Interviewer: The target is holo-[acyl-carrier-protein] synthase from an Anaerolineaceae bacterium.

Target sequence: MNNPYLTNGVDMVKIDRFEHLDPAIRARFINRVYTPNEIQLCANRNESLAGRFAAKEAVSKALGCGIGPIRWQDIEIVATEEDQPMIIFHGAAKEAVEKRGLTSWSISITHTQDYAMAFVVAMSPFPPEACD

Starting minibinder: NAEAMSQLRLDAAGGLYFKFVMTKLDLLELVKAGEMSEDEYMKKFRALQRFVARELKYLKRRVNPEAAAEIQIILDGVEKDDGFTAKNRAFLNS

Backbone model:
């Protein structure tokens, strides 16, 4: 048997939660969670912010370690020219991905008026190691 | 290193704040739907607020001074929250 190992993650965030952040805290929160590139791409649209937040949570679930051992900004969600989401890993998240041999990632992000949802699937040719 | 740990704890504080806002609004939606009384909501909100404030204070003690100041801003926001939004204030008081 040589089937690759699969891991996945899913998360959903209500978009209106971004409207209720204390104004004194919102900018600090945004700058902590999102890379400068992501902030530019989102253009202060709450659905884009919510979608990327859900994506970062979904990725952390797929890695099996949650946010804490890795930074929010270590999981960067960018867009291709075809407007498809794509993941760039940095820092501790990149190390975790490499350690687990998770060489192939697929991500989908969608939203309604009310919530944003992200799904990720990743593959490894060998058993995943536990996140430290 | 101590700086790296301060940044991780700041990330955690930001996540904790967002969870506070999400949970508060989820509870308010139950009140709006008639599934929770206003008295029950206020009890749960104050418990949530105390829990989050306690966790933020814990994180604040374990970071450098610059990060502690950032966590204090979040803590002030949590502690001043009266449990209402402008939209829900008239509903909850009527």

Designer: Every structure and effect described here is computed, and none is measured.

Interviewer: The first trial is L10D/D11R, in the binder's first helix. What is the expected change in affinity?

Designer: A large decrease, so the starting design remains the incumbent. Its L10 rests against target R32, while D11 forms salt bridges with target R32 and R71 and hydrogen-bonds to W72. The variant has no reliable placement. An arginine between arginines is plausibly repelled, but L10D may contribute too.

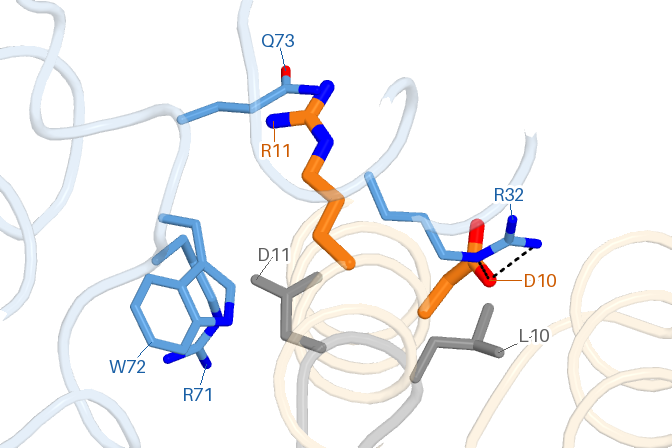
L10D/D11R beside target R32, R71, W72 and Q73, with old side chains gray, new ones orange and target residues blue. Dashes in these pictures mark polar contacts in a single prediction; the description keeps to bonds found in a majority of the models.

Interviewer: Following Q7Y, in the same helix, how does the binder compare with the incumbent?

Designer: It is predicted to bind worse. Binder Q7 hydrogen-bonds to target R32, whereas the tyrosine lies against R71. Binder L8 gains contact with target I70, but D11 loses its salt bridge to R32. The glutamine may help hold that arginine where D11 can reach it.

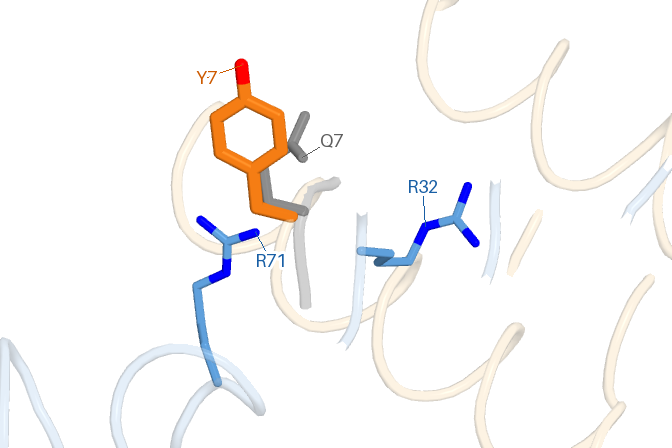
Q7Y with target R32 and R71.

Interviewer: Is the binder improved by G15D?

Designer: It appears not; predicted binding worsens greatly. This first-helix glycine only grazes target W72. Aspartate presses against that ring and brings its negative charge near target E57, which is probably unfavorable. Hydrogen bonds from binder Q7 to target R32 and from binder D11 to the W72 backbone also disappear.

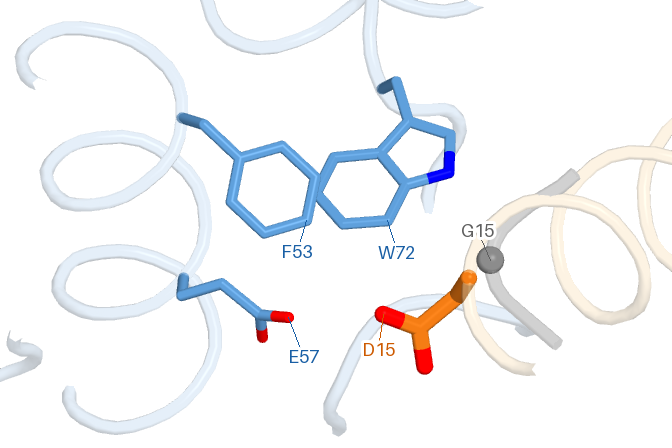
G15D with target F53, E57 and W72.

Interviewer: Does the D11E variant hold the target more tightly?

Designer: Seemingly not; its modelled grip loosens sharply. Glutamate still touches target W72 and pairs with R71, but loses the R32 salt bridge and the hydrogen bonds to W72. Target R32 pairs with binder E70 and lets go of Q7. The charge is unchanged, so the extra methylene seems to spoil the geometry.

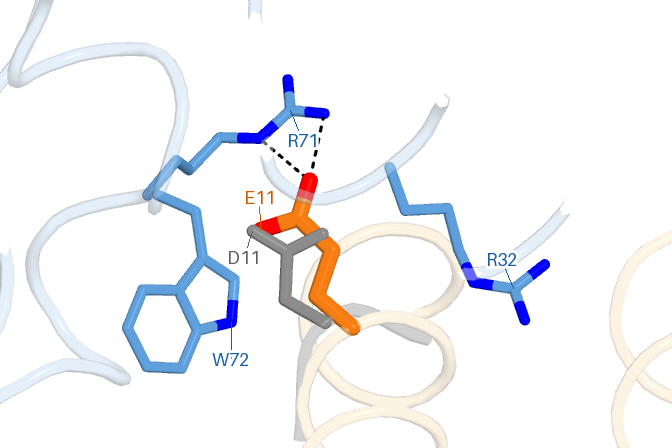
D11E with target R32, R71 and W72.

Interviewer: Rate E29Q/I73S, in the first and third helices: helps, hurts or neutral?

Designer: It hurts badly in the prediction, leaving no dependable bound arrangement. In the incumbent, E29 forms salt bridges with target K14 and R17, and I73 leans on target R28. One mutation removes a charge and the other a hydrophobic surface, and either could be responsible.

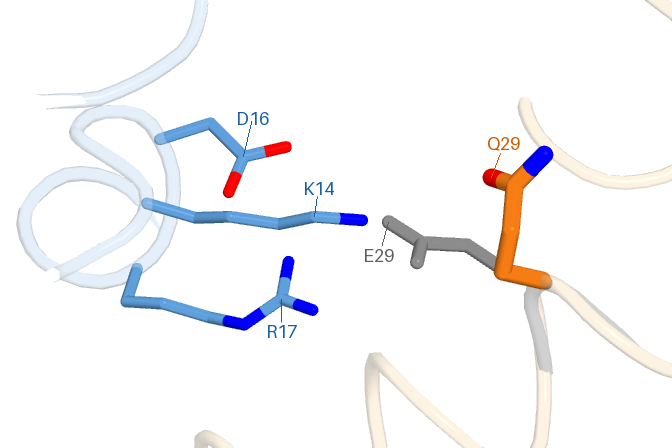
E29Q with target K14, D16 and R17, the variant superimposed on the earlier design's pose.

Interviewer: What affinity change is expected for L10V/I73A?

Designer: A large drop, with the binder's position left uncertain. Both side chains shrink, and binder L10 and I73 normally lie against target R32 and R28, respectively. Arginine has a nonpolar stem that these smaller residues may fail to cover, though I cannot separate their effects.

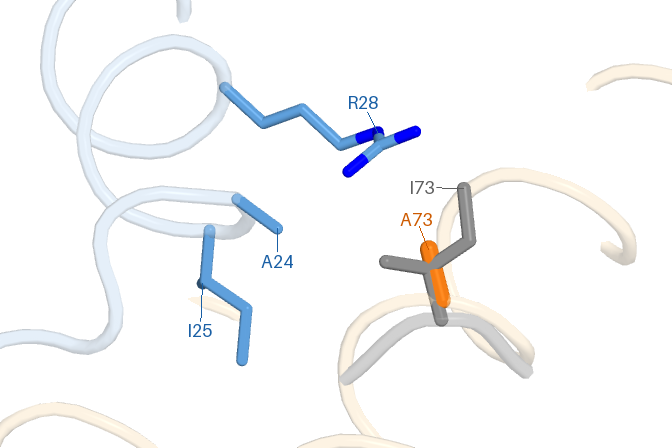
I73A with target A24, I25 and R28.

Interviewer: With V21L, midway along the first helix, how does binding compare?

Designer: It is predicted to be far worse. The binder's valine sits against target H20 and L21, and with leucine no trustworthy complex emerges. Both are hydrophobic, so I suspect that the spot cannot accommodate leucine's longer, differently branched shape.

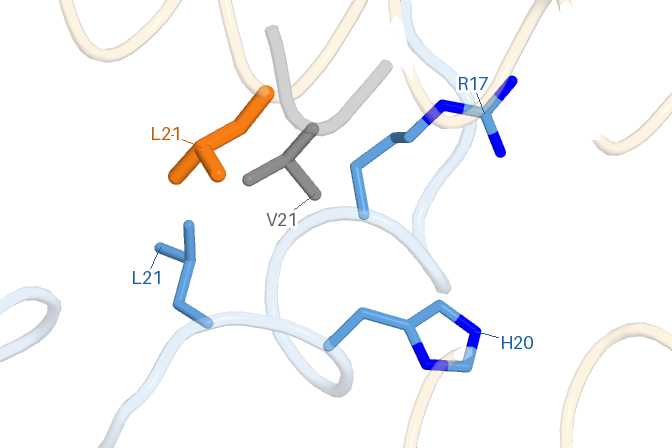
V21L with target R17, H20 and L21.

Interviewer: Does E70R, in the third helix, improve the binder?

Designer: Apparently not; computed binding falls steeply, and the docking becomes uncertain. Binder E70 forms a salt bridge with target R28. Reversing the charge removes that pairing and presumably adds repulsion on an arginine-rich face.

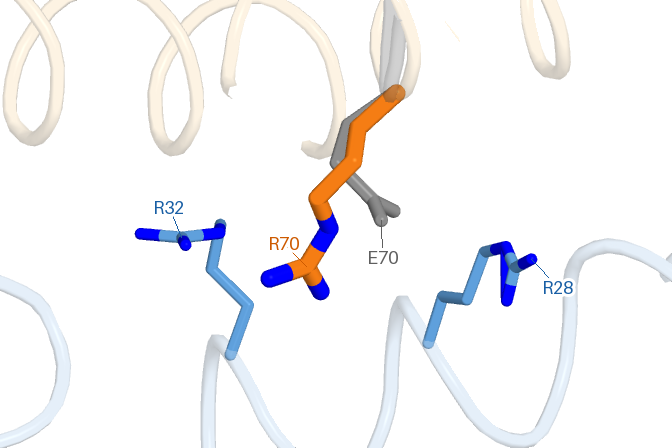
E70R with target R28 and R32, the variant overlaid on the earlier design's pose.

Interviewer: Does F18Y, in the first helix, give a tighter hold?

Designer: Seemingly not; the predicted hold is much looser. The binder's phenylalanine nestles among target V13, R17, F18, L21, F29 and F53. Tyrosine keeps only F29 and F53, and binder D11 loses its hydrogen bond to the target W72 backbone. This largely hydrophobic pocket probably has no room or partner for a hydroxyl.

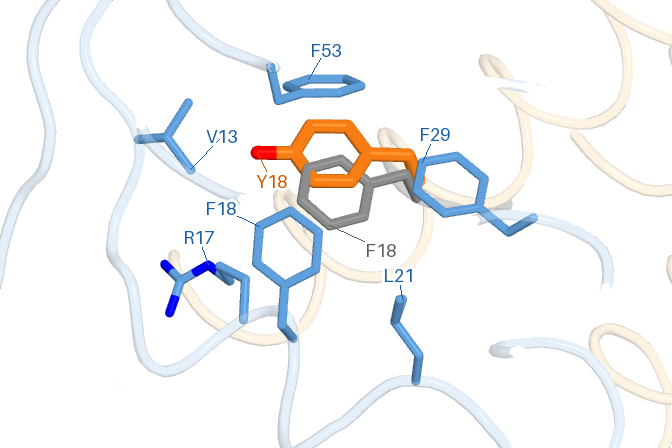
F18Y with target V13, R17, F18, L21, F29 and F53.

Interviewer: How would you rate A12R, also in the first helix?

Designer: It helps, by the prediction, and this variant becomes the incumbent. The binder's alanine has no consistent contact with the target, while arginine reaches G68 in a target loop. It forms no salt bridge, so the benefit may come from its length, which adds contact without displacing any.

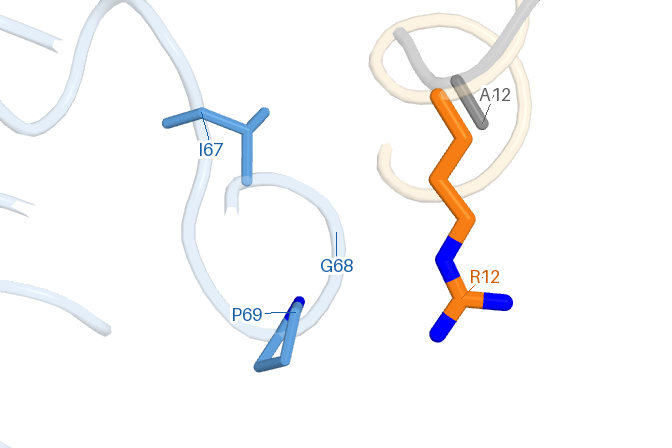
A12R with target I67, G68 and P69.

Interviewer: Building on A12R, what is the expected affinity change for G15P/L25F?

Designer: A decrease. Proline touches target F29 and W72, and phenylalanine keeps leucine's contacts with target R17 and H20. Hydrogen bonds appear from binder R12, M22 and K87 to target G68, R17 and E19, respectively. However, binder D11 loses its packing against R32 and its bond to the W72 backbone. Proline may distort the helix near D11, but this pair does not isolate it.

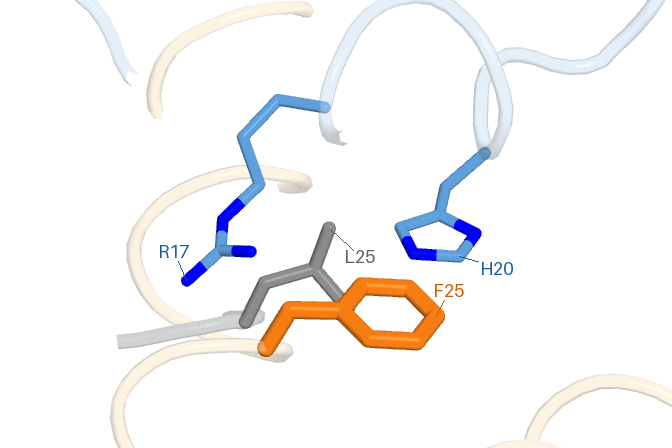
L25F with target R17 and H20.

Interviewer: After E70M, how does the binder compare with the incumbent?

Designer: It is expected to bind far worse and has no well-defined position. Methionine cannot form the glutamate's salt bridge with target R28. Since a neutral replacement fares poorly as well as a positive one, repulsion is unlikely to be the whole story; the acid itself seems useful here.

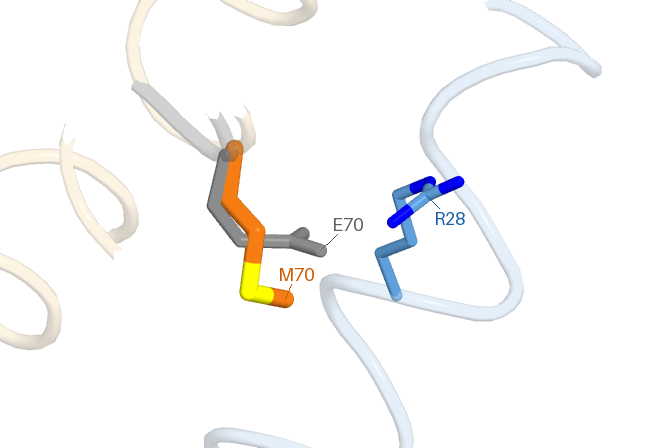
E70M with target R28, the variant placed on the earlier design's pose.

Interviewer: Is E29N an improvement?

Designer: It appears not; modelled binding is much weaker. Shorter and uncharged, asparagine only brushes target K14 and R17, where the binder's glutamate forms salt bridges. Those attractions apparently outweigh the glutamate's closeness to the negatively charged target D16.

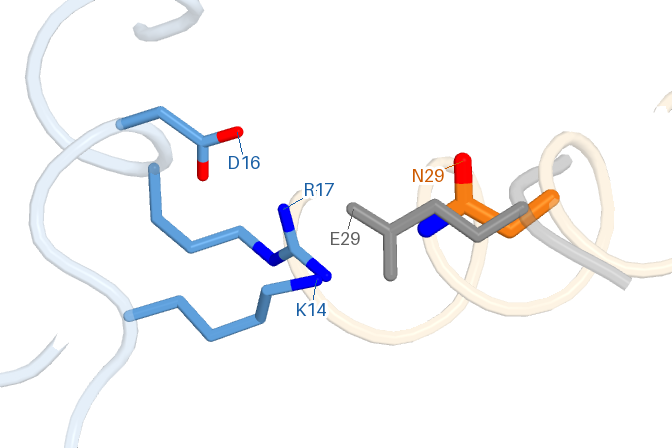
E29N with target K14, D16 and R17.

Interviewer: Does F18Y tighten the grip now that A12R is present?

Designer: Seemingly not; the predicted grip again slackens greatly. Tyrosine retains target F29 and F53 but loses the rest of the pocket. Binder D11 keeps its hydrogen bonds this time, which points to the pocket fit as the shared cause.

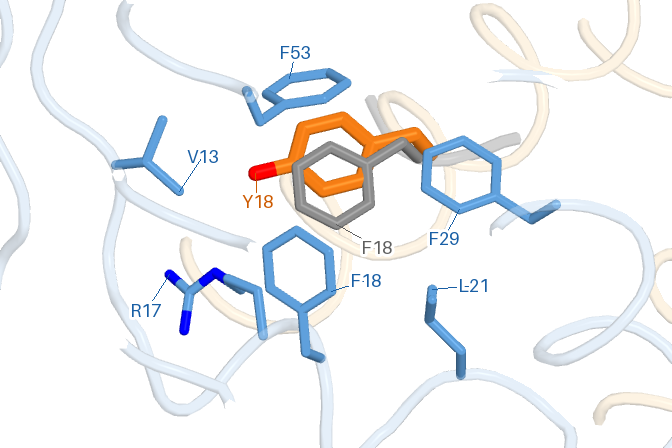
F18Y in the A12R background, with target V13, R17, F18, L21, F29 and F53.

Interviewer: Does Y17Q, in the first helix, help, hurt or do neither?

Designer: It is predicted to hurt severely, with no convincing placement. The binder's tyrosine covers target L21 and I25 and hydrogen-bonds to the backbone of D22. Glutamine can form hydrogen bonds too, but probably cannot replace the ring's reach and hydrophobic surface.

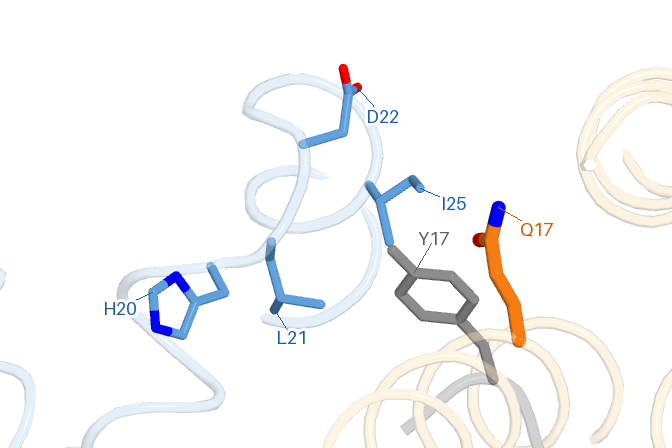
Y17Q with target H20, L21, D22 and I25.

Interviewer: What change in affinity is expected from D11E/L25I?

Designer: A large decrease. Glutamate touches and hydrogen-bonds to target W72, but the salt bridges with R32 and R71 are gone. Isoleucine keeps target H20 and loses R17. Binder M22 picks up target K14 and D16, while binder L8 leaves target R71 and binder F18 loses part of its pocket, suggesting a shifted helix. D11E is damaging alone, so the effect of L25I remains unclear.

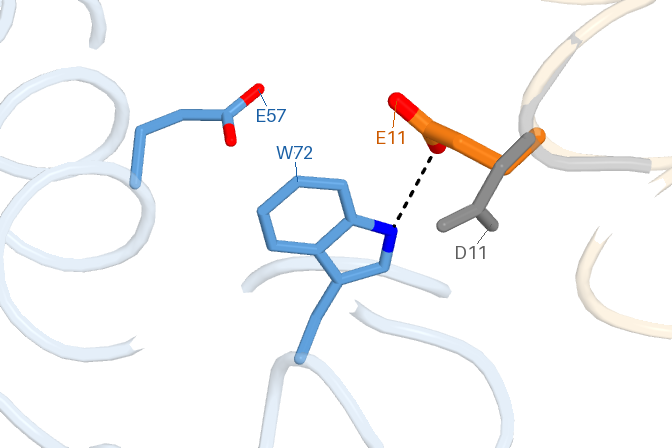
D11E with target E57 and W72, the old binder superimposed on the new pose.

Interviewer: Following G14Y/L25M, both in the first helix, how does the binder compare?

Designer: It is predicted to bind better and becomes the incumbent. Glycine has only a glancing contact with target F29, whereas tyrosine lies against R28, F29 and R32. Methionine preserves the contacts with target R17 and H20, and binder E29 gains packing against target K14. The ring filling an empty space is a plausible explanation, but neither mutation is tested alone. Binder E70 also loses its salt bridge to target R28, so that bridge is not indispensable and may not fully explain the earlier E70 results.

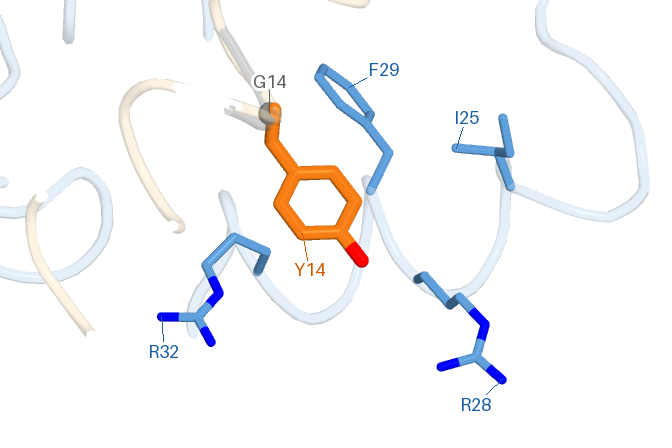
G14Y with target I25, R28, F29 and R32.

Interviewer: Which design is best overall?

Designer: The one carrying A12R/G14Y/L25M. It has a confidently modelled interface and is predicted to bind far better than the starting design.

Final sequence: NAEAMSQLRLDRAYGLYFKFVMTKMDLLELVKAGEMSEDEYMKKFRALQRFVARELKYLKRRVNPEAAAEIQIILDGVEKDDGFTAKNRAFLNS

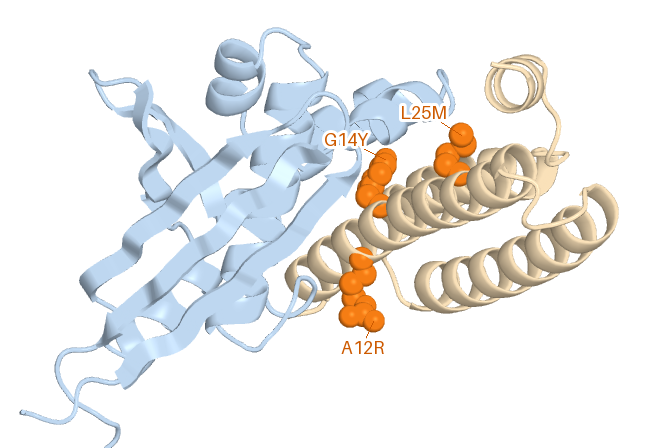
The whole final complex, with the target pale blue, the binder pale orange and the side chains changed by A12R/G14Y/L25M as orange spheres.

Interviewer: What does this target want from a binder?

Designer: The predictions favor a first helix with closely fitted hydrophobic residues in the middle and acids on either side. Binder F18 fills the pocket that includes target F29 and F53, Y17 covers target L21 and I25, and compact V21 meets target H20 and L21. Binder position 11 favors aspartate specifically, for target R32, R71 and W72, with Q7 supporting it. Position 29 favors glutamate for target K14 and R17.

The predicted gains come with larger side chains where the binder makes little contact: arginine at 12, and tyrosine at 14 together with methionine at 25. Binder E70 is worth keeping, although its role is uncertain, as are L10 and I73, which are only changed in pairs. The predictions argue against lengthening D11 or V21, adding a hydroxyl to F18, swapping Y17 for glutamine, or removing the acids that face the target's basic residues. They also disfavor aspartate at binder position 15, near target E57, where glycine remains the safest choice.